The starting design was a 71-residue minibinder that laid two helices across the helices and an adjoining strand of its target, a RelE family toxin from a type II toxin-antitoxin system of an unclassified Frankia.

Target sequence: MKYTFRWRERAVRQLRAIPQPTALALLRALSLLGDDPRRPGSQVKKLAGHEDRYRLRVGDHRLLYEMDDGVLVVLAVGVGHRREVYCGM

Starting binder sequence: MSIKELKALLKKLRKEDQKIINALGNAVAAGAPLSEVNRLSTELDNSAADIGETKRKLKKAMKAAGIKYHQ

All structures here were predicted, and every verdict on binding came from scoring those modelled interfaces, not from measurement.

On binder helix 1, D17 formed a salt bridge with target R28, while I21, L24 and V28 covered a patch made of target L15, R16, L27 and R28. On helix 2, L34, V37 and S41 gathered around target W7, and binder N38 and T42 hydrogen-bonded to the strand's backbone. Farther along, binder L44 rested on target S31, and binder D45 paired with target K2. Each trial mutated the incumbent, the best design so far, and its mutations were kept only if it ranked better.

Trial 1 made L44F and A49T in helix 2 and ranked far worse. Binder L44 had sat against target S31, and A49 had grazed target K2. The variant could not be placed reliably, so crowding by the larger phenylalanine was only a possible cause.

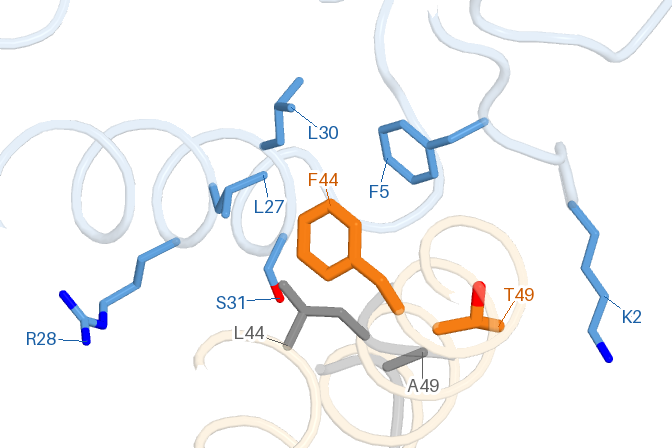
L44F and A49T near target K2 and S31, with old side chains gray, new ones orange and target residues blue. Each close-up shows one of several predicted models, with close polar atoms joined by dashes; the discussion ignores those that don't recur across predictions.

Trial 2 combined I21F and A29Q in helix 1 and gave a better predicted binder. F21 kept the isoleucine's contacts with target L27 and R28 and also reached target L24, whereas Q29, like the alanine, only brushed target R16 and Q20. Wider hydrophobic coverage by the ring plausibly outweighed losses elsewhere, including the hydrogen bond from binder N26 to target Q20, though neither mutation was tested alone. Both entered the incumbent.

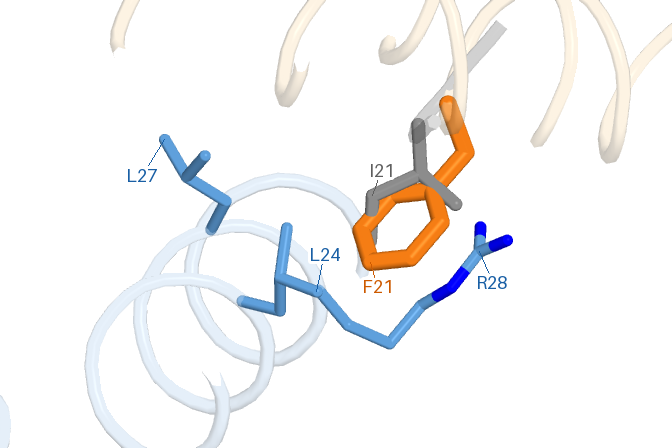
I21F beside target L24, L27 and R28.

In trial 3, F21Y with D45L was predicted to be tolerated, ranking about level with the incumbent. Y21 added a hydrogen bond to the backbone of target L24. In helix 2, L45 retained the aspartate's packing against target Y3 and F5 and extended to L33 and G34. The extra contacts brought no net gain, and neither mutation was kept.

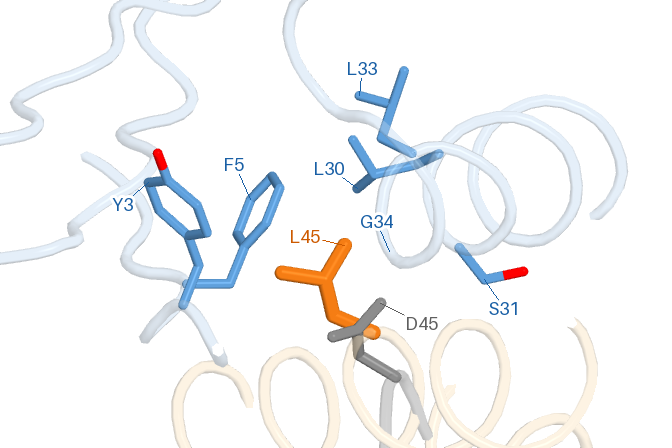
D45L among target Y3, F5, L33 and G34.

Trial 4, V28A with N46Y, underperformed badly in silico. Binder V28 had leaned on target L15, while N46 lay just within reach of target K2. No dependable arrangement emerged afterward. Alanine may have left the hydrophobic patch underfilled, but the bulky tyrosine could also have interfered.

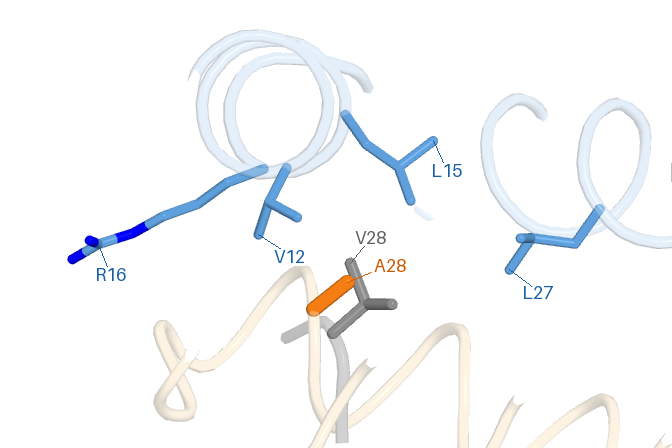
V28A facing target V12, L15, R16 and L27.

Trial 5 paired F21Y with L44F and produced a much poorer predicted binder. The original residues had covered the target helix from L24 to S31, and the variant's placement was uncertain. Since tyrosine had been tolerated in trial 3 and L44F had also featured in trial 1, suspicion fell on the ring at binder position 44.

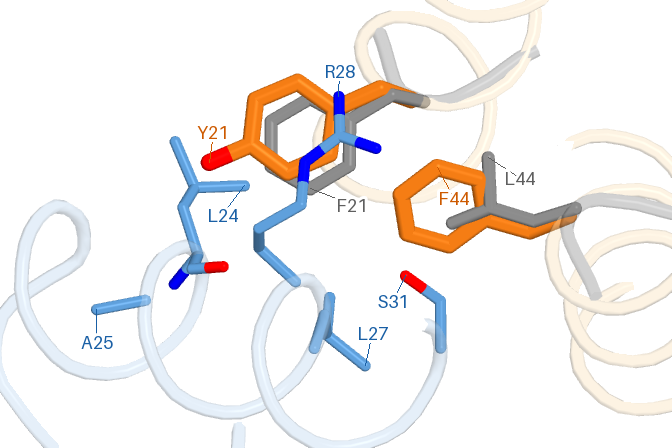
F21Y and L44F along target L24, L27, R28 and S31.

Trial 6 introduced V28F and L44A, which ranked worse. F28 spread from target L15 to W7, V12 and L27 and gained a backbone hydrogen bond with R16. However, A44 scarcely reached target S31, and binder L34 lost its packing against target E9. The losses along helix 2 may have cost more than the ring supplied.

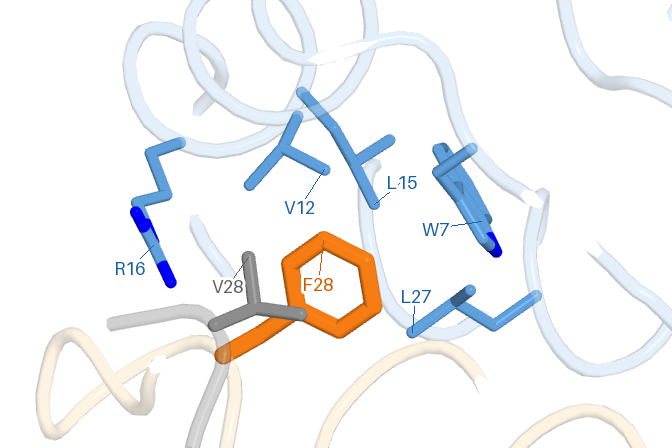
V28F amid target W7, V12, L15, R16 and L27.

Trial 7 tested Q18N and Q29L, a pair predicted to be severely damaging. Both helix 1 glutamines had been peripheral, Q18 near target R28 and Q29 near target R16 and Q20. The variant had no convincing docked position. Leucine may have suited those polar neighbours poorly, but such light contacts did not explain so large a drop.

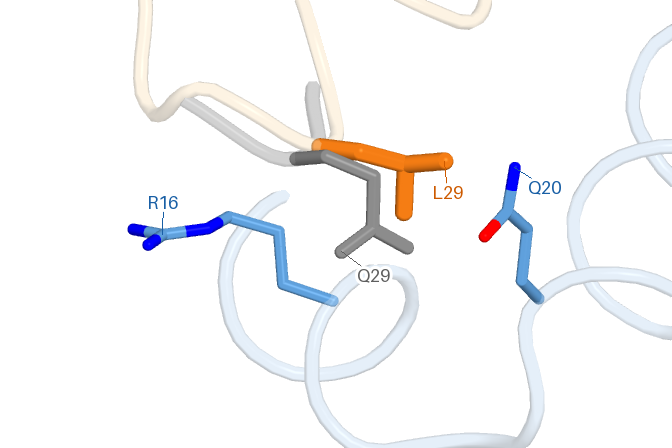
Q29L next to target R16 and Q20.

With L24R and S41N, trial 8 ranked far below the incumbent. Binder L24 had nestled against target L27, and S41 had touched target F5 while hydrogen-bonding to W7. The new complex was too uncertain to interpret. Burying a charge in the leucine patch or lengthening a closely fitted serine could each have been disruptive.

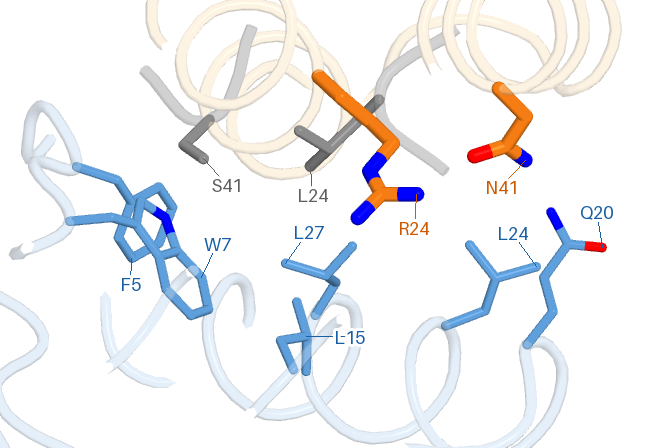
L24R and S41N with target F5, W7 and L27.

Trial 9 brought in L24F and D45E and strongly underperformed in silico. Binder L24 had met target L27, and D45 had lain against target Y3 and F5. Both replacements preserved the general chemistry but added size, suggesting limited room at one site or both, although no reliable model was available to confirm it.

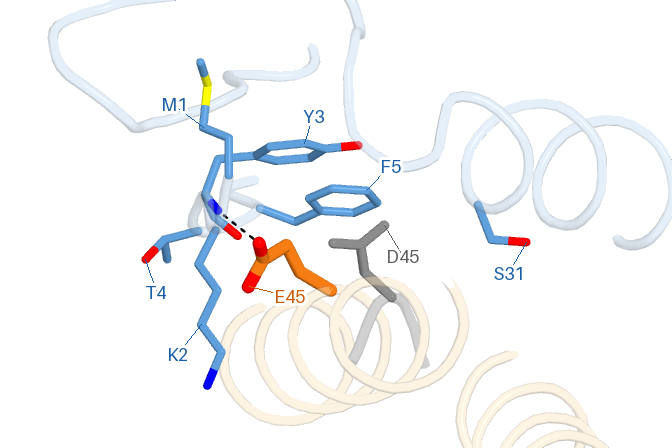
D45E near target K2, Y3 and F5.

Trial 10, carrying L24I and N46H, was a far poorer predicted binder. The incumbent's contacts, from L24 to target L27 and faintly from N46 to target K2, gave way to an unresolved interface. Isoleucine matches leucine in size but branches nearer the backbone, so shape may have mattered, unless the histidine was responsible.

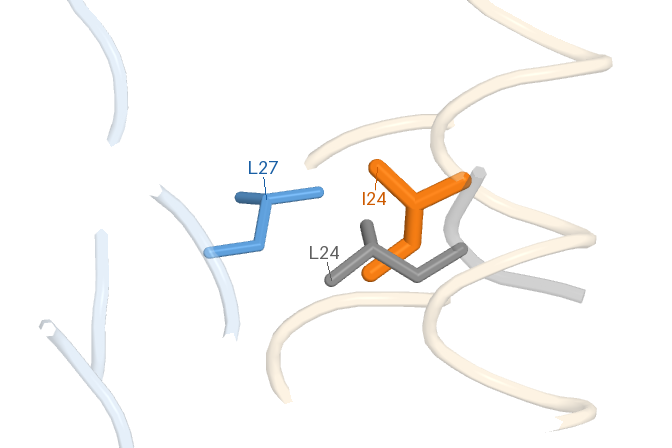
Binder L24I opposite target L27.

In trial 11, V28D and G31S were predicted to be highly damaging. V28 had covered target L15, and G31, in the binder's connecting loop, had skimmed target R16. No trustworthy placement remained. A carboxylate is costly to bury against leucine, and serine may also have restricted a turn that glycine allowed.

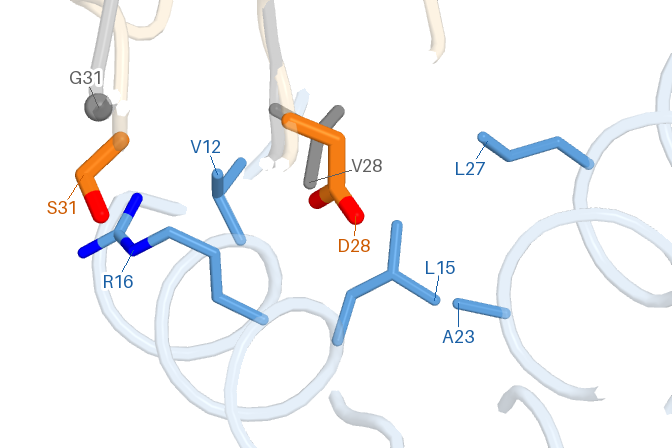
V28D and G31S, overlaid on the earlier design's pose, near target L15, R16 and L27.

Trial 12 made V28L and N46Q and ranked far worse. L28 kept target L15, added L27 and made a backbone hydrogen bond with R16, while Q46 lost the asparagine's faint contact with target K2. These changes did not account for the fall.

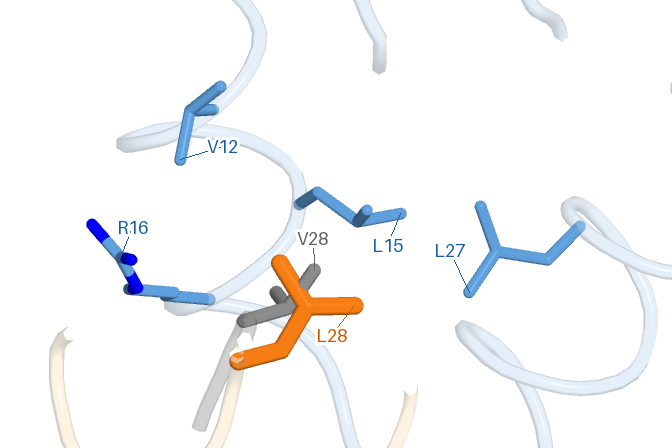
V28L beside target V12, L15, R16 and L27.

L24R and Q29K, in trial 13, underperformed by a wide margin in silico. They put positive charge where the binder had met target L27 and approached target R16 and Q20, and the complex could not be modelled with confidence. Arginine again seemed ill suited to a hydrophobic site, and target R16 may have repelled the lysine.

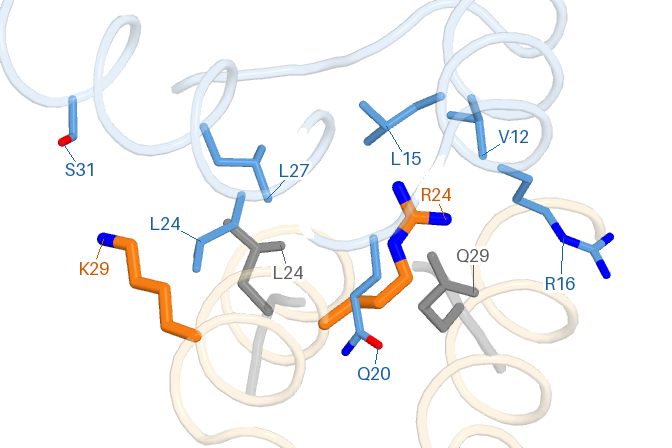
L24R and Q29K near target R16, Q20 and L27.

Trial 14 introduced V28Y and V37Y, yielding a poorer predicted binder. Y28 reached beyond target L15 to R16, Q20, A23 and L27, and Y37 added target V12 to its contact with W7. As in trial 6, binder L34 came off target E9, hinting that large rings displaced this end of the helix pair.

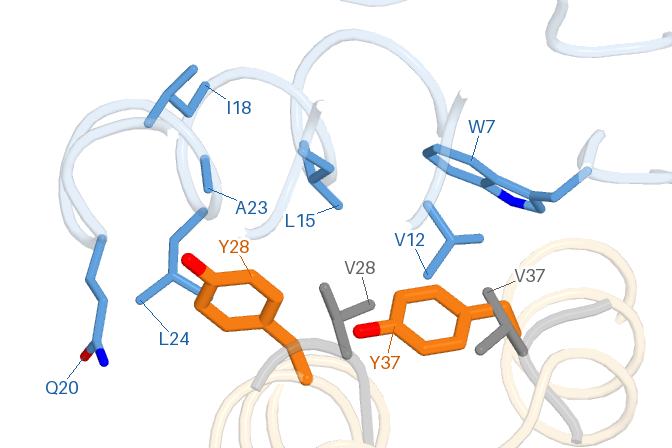
V28Y and V37Y among target W7, V12, L15, Q20 and A23.

Trial 15 tried F21E with Q29E and ranked much worse. F21 had covered target L24, L27 and R28, with Q29 close to target R16. Despite those nearby arginines, the acidic variant found no well-defined position. Loss of hydrophobic cover over the leucines was a plausible cause.

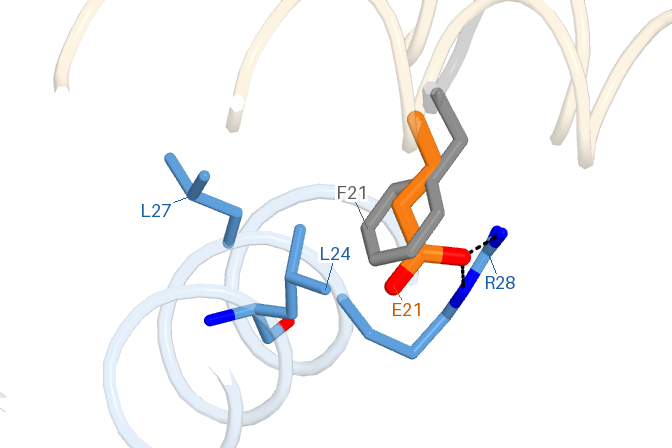
F21E facing target L24, L27 and R28.

For trial 16, F21Y and L34M were predicted to be strongly damaging. M34 kept the leucine's contacts with target W7 and E9 and added V12. Y21 again hydrogen-bonded to the backbone of target L24, but this time lost target L27. That loss may have mattered, as may the methionine's greater flexibility.

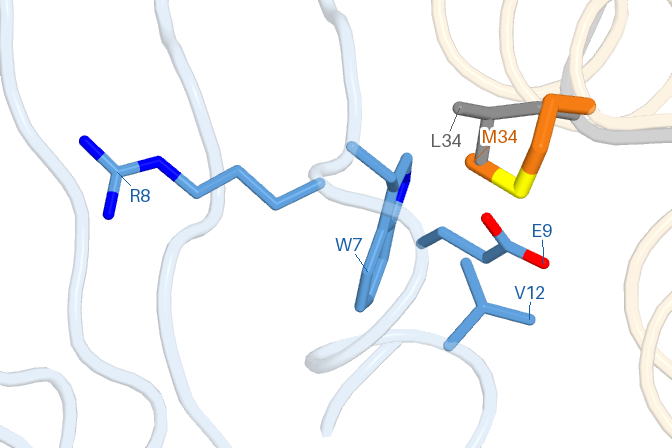
L34M alongside target W7, E9 and V12.

Trial 17 combined R39S and D45G in helix 2 and far outperformed the incumbent in silico. Position 39 made no lasting target contact before or after. G45 gave up the aspartate's packing against target Y3 and F5, only grazing F5, S31, G34 and D35. Removing bulk and a negative charge near target D35 may have let the helix settle better, which would fit the absence of a gain in the leucine and glutamate variants. An indirect effect of R39S could not be excluded, and both mutations were kept.

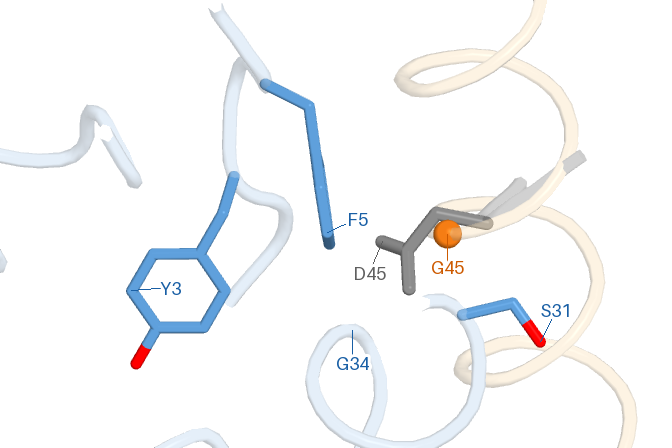
D45G near target Y3, F5, S31 and G34.

The best design overall came from trial 17. It carried I21F, A29Q, R39S and D45G, ranked far better than the start and had a confidently predicted interface.

Final binder sequence: MSIKELKALLKKLRKEDQKIFNALGNAVQAGAPLSEVNSLSTELGNSAADIGETKRKLKKAMKAAGIKYHQ

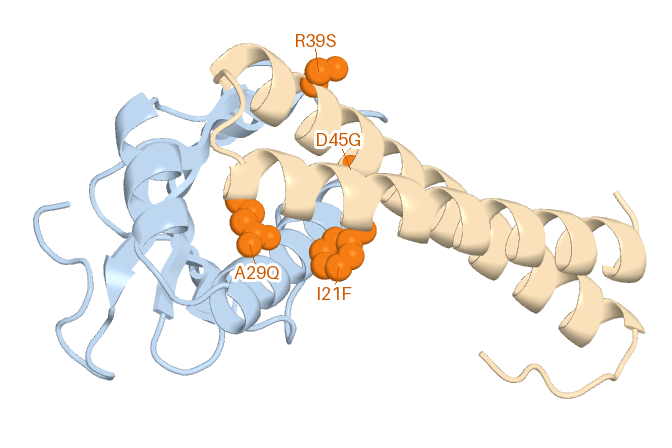
The final complex, with the target pale blue, the binder pale orange and side chains that differ from the start as orange spheres.

Taken together, the predictions favored a fitted hydrophobic face on binder helix 1: an aromatic F21 over target L24, L27 and R28, a leucine at 24 against target L27, and a compact valine at 28 against target L15 and R16. Polar residues bordered it, with binder D17 salt-bridged to target R28 and binder Q29 hydrogen-bonded, in the final model, to target Q20.

On helix 2, they favored aliphatic L34 and V37 around target W7, with short polar side chains alongside. Binder S41 hydrogen-bonded to target W7, and binder N38 and T42 to the backbone of target W7 and F5, respectively. The best design kept leucine at 44 against target S31 and had glycine at 45. Beyond that glycine, binder A48 lay on target L32, and binder D50 and R56 formed salt bridges with target K2 and D35, respectively.

The predictions disfavored variants with charge at binder positions 21, 24 or 28, any tested replacement of L24 or V28, or phenylalanine or alanine at 44. Because mutations came in pairs, these preferences remained inferences. Larger side chains repeatedly added contacts without improving the ranking, suggesting that the fit of both helices mattered more than the reach of any one residue.